Target, an archaeal molybdopterin dinucleotide-binding domain-containing protein (possibly one domain of it): MRKIDVKLISGRSIEQGIQIENKMSSEYCDVAAVCELNEKDISKLGIKDQANVTIKSKFGDVVVRARTDNRNPPGIAFIPIGPWANAVIGPVTGGCGTPQFKGVDVEVMLTFDSVLSIKELLGVI

Starting design, a 91-residue minibinder: HETPEEAYKRFMKKVKKINKLIRKLYKKLRKAGKSSKKTIKKLLKRLRATHKHYKEVVKEYDKLPPDEDIEMDLEVVKEDVEILLLVLNEQ

The two are predicted to dock like this:
Amino acid sequence: MRKIDVKLISGRSIEQGIQIENKMSSEYCDVAAVCELNEKDISKLGIKDQANVTIKSKFGDVVVRARTDNRNPPGIAFIPIGPWANAVIGPVTGGCGTPQFKGVDVEVMLTFDSVLSIKELLGVI
Amino acid sequence: HETPEEAYKRFMKKVKKINKLIRKLYKKLRKAGKSSKKTIKKLLKRLRATHKHYKEVVKEYDKLPPDEDIEMDLEVVKEDVEILLLVLNEQ
Repeated sequence: MRKIDVKLISGRSIEQGIQIENKMSSEYCDVAAVCELNEKDISKLGIKDQANVTIKSKFGDVVVRARTDNRNPPGIAFIPIGPWANAVIGPVTGGCGTPQFKGVDVEVMLTFDSVLSIKELLGVI
Repeated sequence: HETPEEAYKRFMKKVKKINKLIRKLYKKLRKAGKSSKKTIKKLLKRLRATHKHYKEVVKEYDKLPPDEDIEMDLEVVKEDVEILLLVLNEQ
């Protein structure tokens, strides 16, 4: 099974802001439970666009859908601000204003596991 | 084009809105906590962590003018609080 090492950044996406009246909707999941990867990283990983991937950091792991997006260079992955990104970015506790969204080391690998719902991520179902 | 005073007002408006939502969440969870459900305990634990993050963001602003990083941290807190409220409303 191929895997890649990349830097994960996070932020607010325009699609996320425009689309979302109800964050519990499937439409929110469609735009927020995604990992944007450069086409070169998609090819290196050997997956199809929209394949599910596991993102793993020292803080945890999460399954999201891969999306090809060339706005970032190879070696950079982007996950929108939200419950899925939070699973791998880790806490900002300790009084240091270290921005999580400037880079966390992660592994990305293909999975056949499903993307968790928000309730599943929070452990309430 | 935004003045420092306008930036301060904009930031503090967000802070006040988030604080109101956090207080609303605590109120709802205290009422639900009488049932002692495991789900409610998990949500309360998550709210306490988010509240701690909120306080750190606000404290960092008191030391420095808001910058892009501090404003982004507040946006993360806002997203967390809104998600918690929606999840709790569905319980």

The site combined the target's basic Arg12, Lys23 and Lys119 with nonpolar surface at Met24, Ile81 and Phe101. The binder's third helix lay along these residues, while its second met Val92 and the segment from Leu122 to Val124. All structures here were modeled, so every outcome is a prediction rather than a measurement.

## Mutant 1: E79R, L86E

E79R with L86E ranked far below the starting design, and no reliable pose emerged. The binder's Glu79 had formed salt bridges with the target's Arg12 and Lys23 and a hydrogen bond with Tyr28, while Leu86 had rested on Lys23 and Met24. Arginine probably met repulsion there, though the new charge at 86 may have contributed.

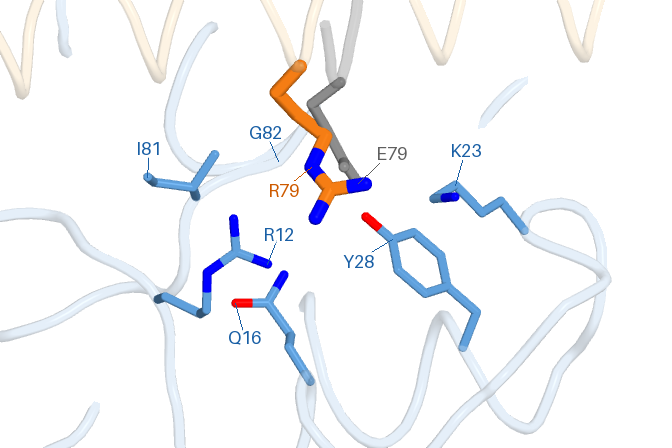
E79R near the target's Arg12, Lys23 and Tyr28, with the old side chain gray, the new one orange and target residues blue. In every panel, a dashed line is a polar contact in that particular model; the text follows the consensus of the predictions, so the two can differ.

## Mutant 2: E79G, I83V

Combining E79G and I83V also underperformed badly in silico, leaving the binder's placement uncertain. Glycine removed the carboxylate at 79 and tends to weaken helices. Valine shortened a side chain that had fitted against the target's Lys23, Pro83 and Ile118. Either loss could have been responsible.

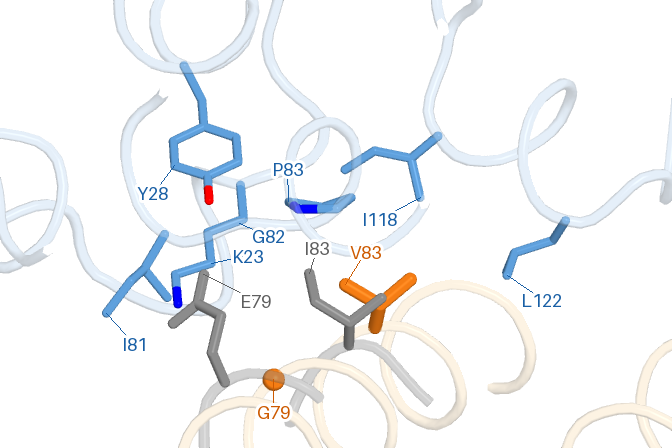
E79G and I83V beside the target's Lys23, Tyr28, Pro83 and Ile118.

## Mutant 3: R46E, E79D

R46E and E79D came out about level with the starting design, which was retained. The binder's Asp79 kept the salt bridge to the target's Arg12 and still touched Lys23, but lost the Lys23 bridge and Tyr28 hydrogen bond. Glu46 lay on the target's Leu122, as arginine had. Negative charge at 79 seemed more important than exact reach.

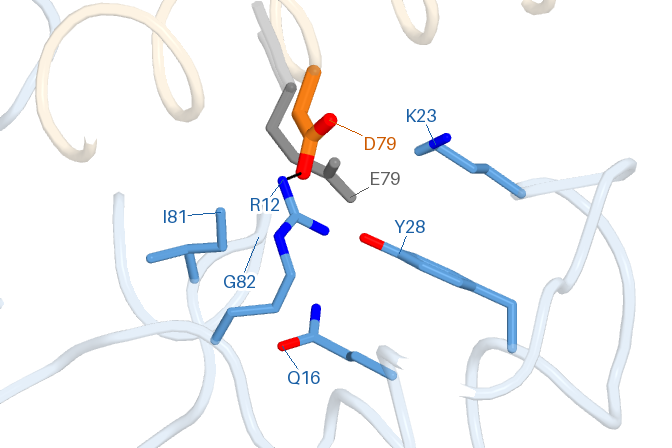
E79D among the target's Arg12, Lys23 and Tyr28.

## Mutant 4: K52A, E90L

The K52A and E90L mutant ranked lower. The binder's position 52 had no lasting target contact either way. Leu90 preserved packing on the target's Met24 but gave up glutamate's salt bridge to Lys119, a plausible cost. The pose also shifted, and the second helix lost contacts with the target's Gly123 and Val124.

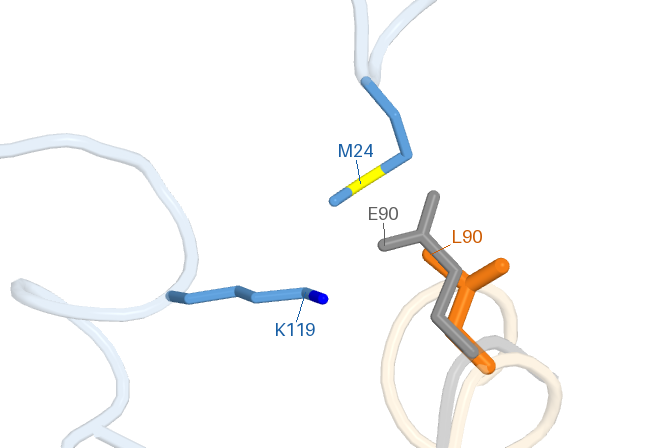
E90L next to the target's Met24 and Lys119.

## Mutant 5: E75K, I83Y

E75K plus I83Y was far inferior by the score and yielded no dependable pose. Lysine put a positive charge where the binder's Glu75 had paired with the target's Arg12. Tyrosine may also have been too bulky for the space isoleucine had filled.

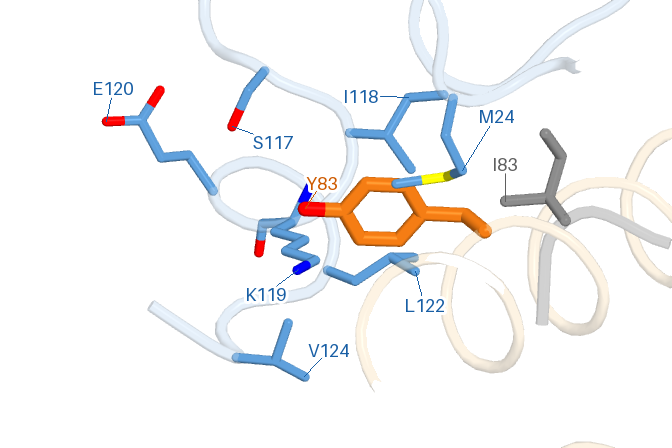
I83Y laid onto the earlier pose, near the target's Met24, Ile118 and Leu122.

## Mutant 6: D73N, L86Q

D73N with L86Q came out far ahead in the prediction, and both were carried into the working design. The binder's Gln86 kept leucine's packing on the target's Lys23 and Met24 and added hydrogen bonds to the backbone of Glu21 and Lys23. An amide suits a loop with available backbone groups, so this was the likelier source of the gain, although it was never tested alone. Position 73 merely grazed the target, at Phe101 before and at Val92 and Gly97 afterward.

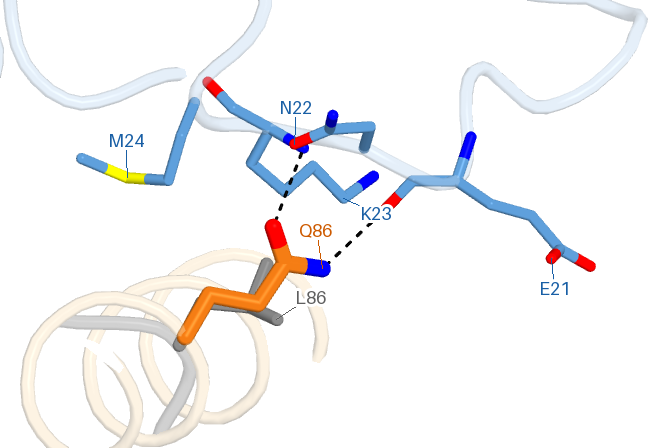
L86Q against the target's loop from Glu21 to Met24.

## Mutant 7: E56L, E79K

E56L and E79K together underperformed the working design in silico. The binder's Leu56 turned a glancing contact with the target's Val92 into packing. Lys79, however, lost the salt bridges and hydrogen bond and sat close to the target's like-charged Lys23, which probably outweighed any benefit.

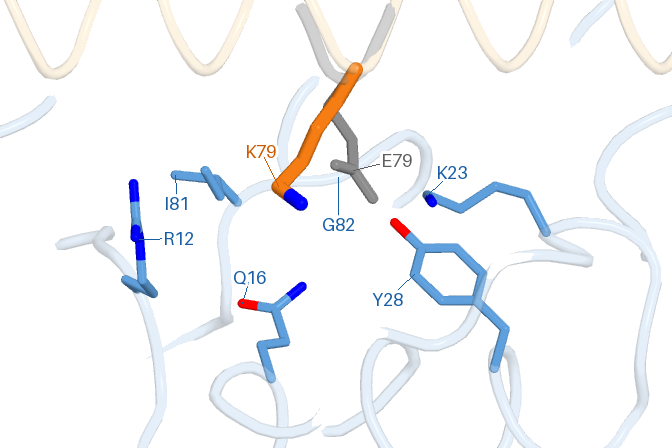
E79K facing the target's Arg12, Lys23 and Ile81.

## Mutant 8: K42E, E75S

With K42E and E75S, the design ranked much lower. The binder's Lys42 had hydrogen-bonded to the backbone of the target's Gly123, whereas glutamate only brushed Val124. Ser75 made no stable contact, and the binder's Glu79 also lost its bridge to the target's Arg12. Two separate patches had thus been disturbed at once.

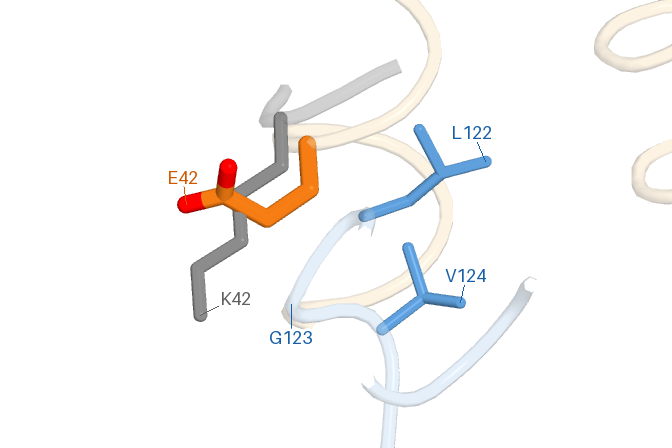
K42E beside the target's Leu122, Gly123 and Val124.

## Mutant 9: E60D, I70L

E60D with I70L left the ranking essentially unchanged and was not kept. The binder's Glu60 had packed against the target's Cys96, and Ile70 had just reached it. Neither replacement held that contact, suggesting that this edge contributed little.

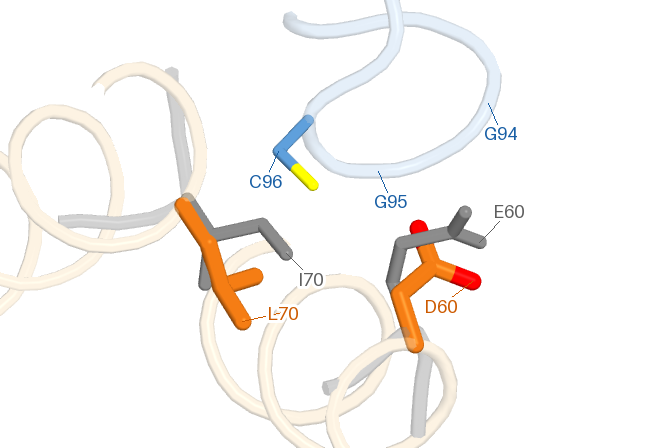
E60D and I70L near the target's Gly94, Gly95 and Cys96.

## Mutant 10: E75Q, Q86H

The pair E75Q and Q86H fell far behind in the prediction. The binder's Gln75 still lay against the target's Arg12 but could not form a salt bridge. His86 retained packing on the target's Met24 without glutamine's backbone hydrogen bonds. Both stayed in contact, so the lost polar interactions were the likely cause.

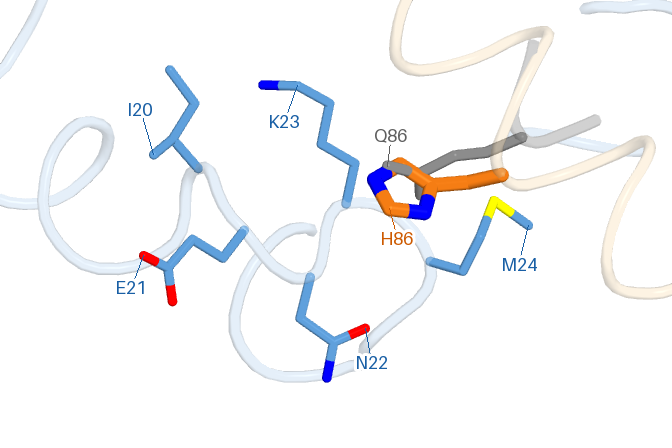
Q86H alongside the target's Glu21, Lys23 and Met24.

## Mutant 11: E56P, E60D

E56P combined with E60D was inferior by the score. The binder lost light contacts from position 56 to the target's Val92 and Thr93, and from 60 to Cys96. Because E60D had been tolerated in mutant 9, the likelier cause was proline straining the second helix.

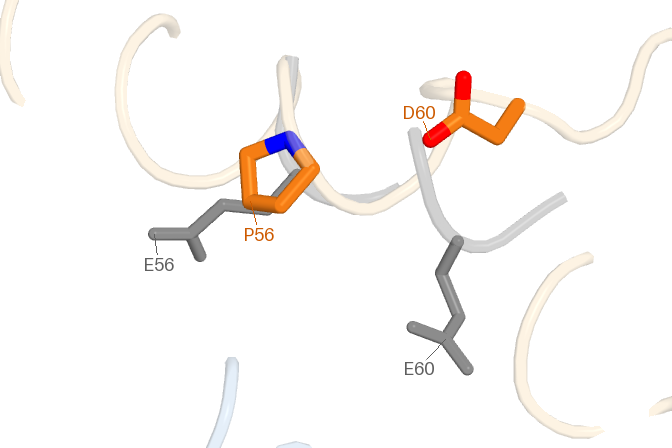
E56P and E60D, with the old binder laid onto the new pose and no target residue close enough to draw.

## Mutant 12: R46H, V76L

R46H and V76L ranked on a par with the working design and were set aside. The binder's His46 kept packing and a backbone hydrogen bond at the target's Leu122, losing the bond to Leu121. Leu76 extended valine's contact with the target's Ile81 to Asn86 and Ile89, with no net gain for the pair.

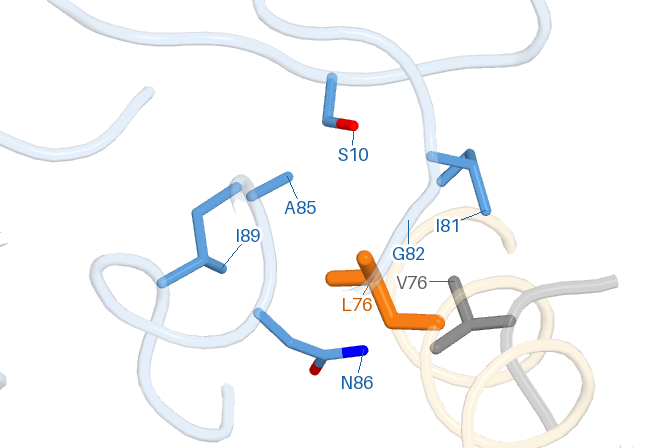
V76L near the target's Ile81, Asn86 and Ile89.

## Mutant 13: N19R, R46H

Pairing N19R with R46H ranked far lower, and the pose could not be trusted. R46H had been tolerated in mutant 12, which cast suspicion on N19R or the combination. The binder's Asn19 sat in the first helix with no regular target contact, so the contacts did not explain the result.

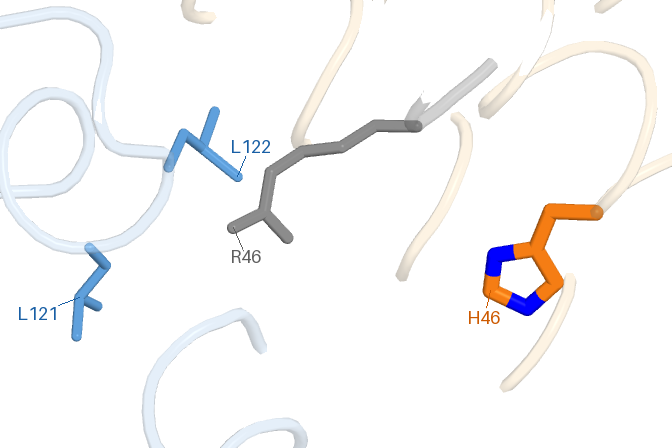
R46H laid onto the earlier pose, beside the target's Leu121 and Leu122.

## Mutant 14: T39V, R46K

T39V with R46K made no real difference by the score, and neither was adopted. The binder's Val39 rested on the target's Val124, as threonine had. Lys46 still packed on the target's Leu122 without arginine's backbone hydrogen bonds, so those bonds appeared dispensable.

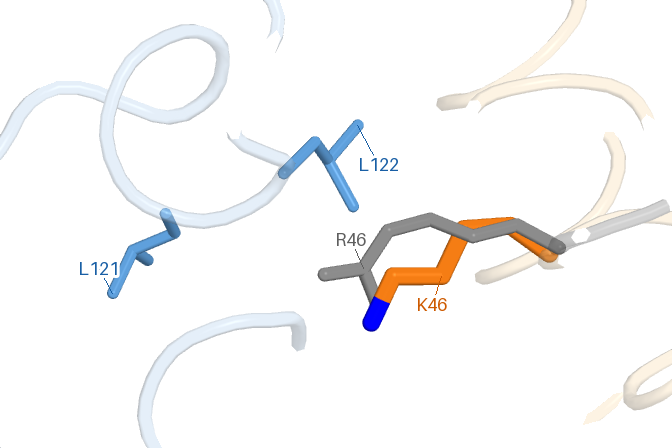
R46K next to the target's Leu121 and Leu122.

## Mutant 15: L29I, M72Y

L29I and M72Y outperformed the working design in silico, and both were carried forward. The binder's Met72 had shifted contacts between models and in the working design lay on the target's Gln100. Tyr72 packed against the target's Ser10, Gly11, Ile81 and Phe101, where a broad, rigid ring plausibly fitted better than a flexible chain. Position 29 stayed off the interface, though an effect on the fold could not be excluded.

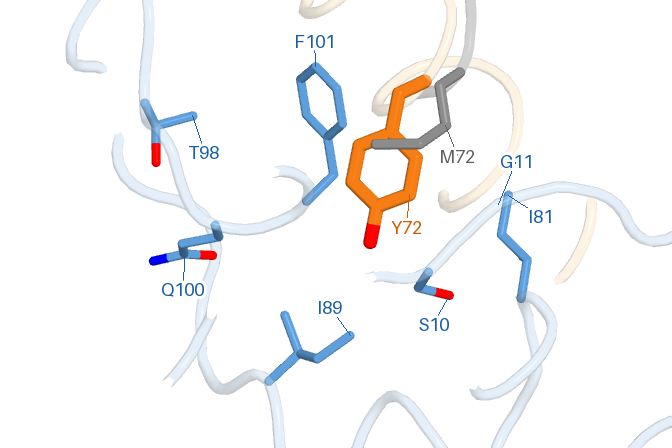
M72Y among the target's Ser10, Gly11, Ile81 and Phe101.

## Mutant 16: P66F, E75D

P66F with E75D roughly tied the new working design, which stood. The binder's loop position 66 had no persistent target contact before or after. Asp75 barely reached the target's Arg12, and both it and the binder's Glu79 lacked bridges to that residue. Unlike the other replacements at 75, aspartate kept the charge, hinting that a nearby acid could suffice.

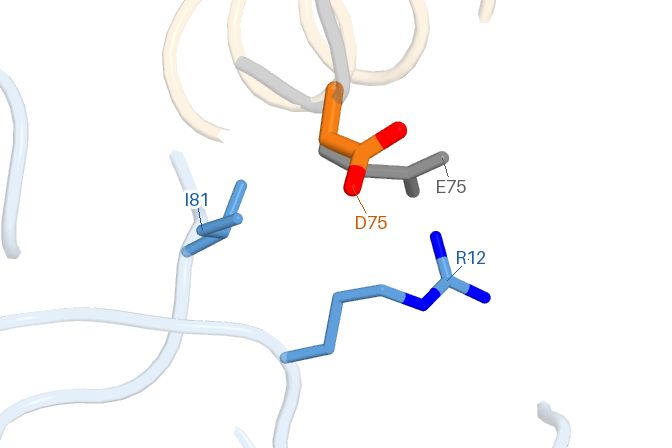
E75D near the target's Arg12 and Ile81.

## Mutant 17: P66F, K78E

P66F with K78E likewise ranked about the same and was not retained. The binder's Phe66 again stayed clear of the target. Glu78 removed lysine's like charge beside the target's Arg12 but scarcely touched it, so the original repulsion was probably minor.

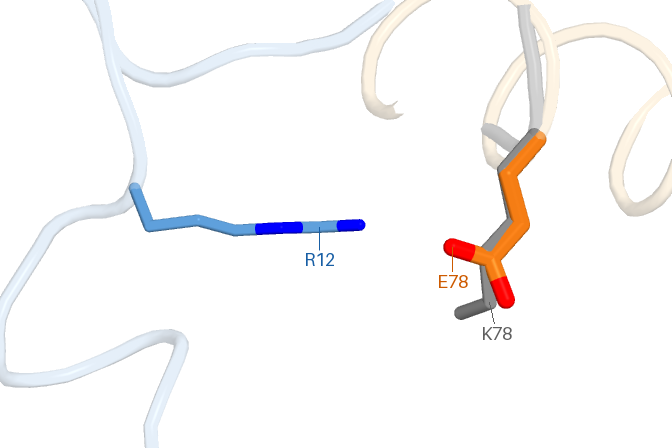
K78E beside the target's Arg12.

## What the predictions favored

The best design was mutant 15, carrying L29I, M72Y, D73N and L86Q. It ranked far above the start, with a confidently predicted interface.

Final sequence: HETPEEAYKRFMKKVKKINKLIRKLYKKIRKAGKSSKKTIKKLLKRLRATHKHYKEVVKEYDKLPPDEDIEYNLEVVKEDVEILLQVLNEQ

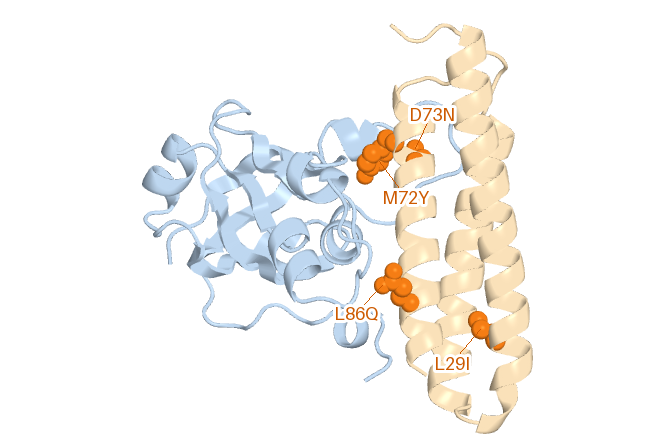
The final complex, with the target pale blue, the binder pale orange and side chains differing from the start as orange spheres.

Since substitutions came in pairs, preferences at single positions remained inferences. The binder's third helix carried most of the interface. There the predictions favored acids at 75 and 79, facing the target's basic Arg12 and Lys23, and glutamate at 90 for Lys119. They favored glutamine at 86 for the target's loop backbone at Glu21 and Lys23, tyrosine at 72 against Ile81 and Phe101, and isoleucine at 83 against Pro83. In the binder's second helix, lysine at 42 seemed worth keeping for the target's Gly123, while 39, 46 and 60 tolerated change.

The predictions argued against neutral or positive side chains at the binder's 75 and 79, resizing 83, giving up the polar contacts at 86 or 90, proline within the second helix and, for unexplained reasons, arginine at 19.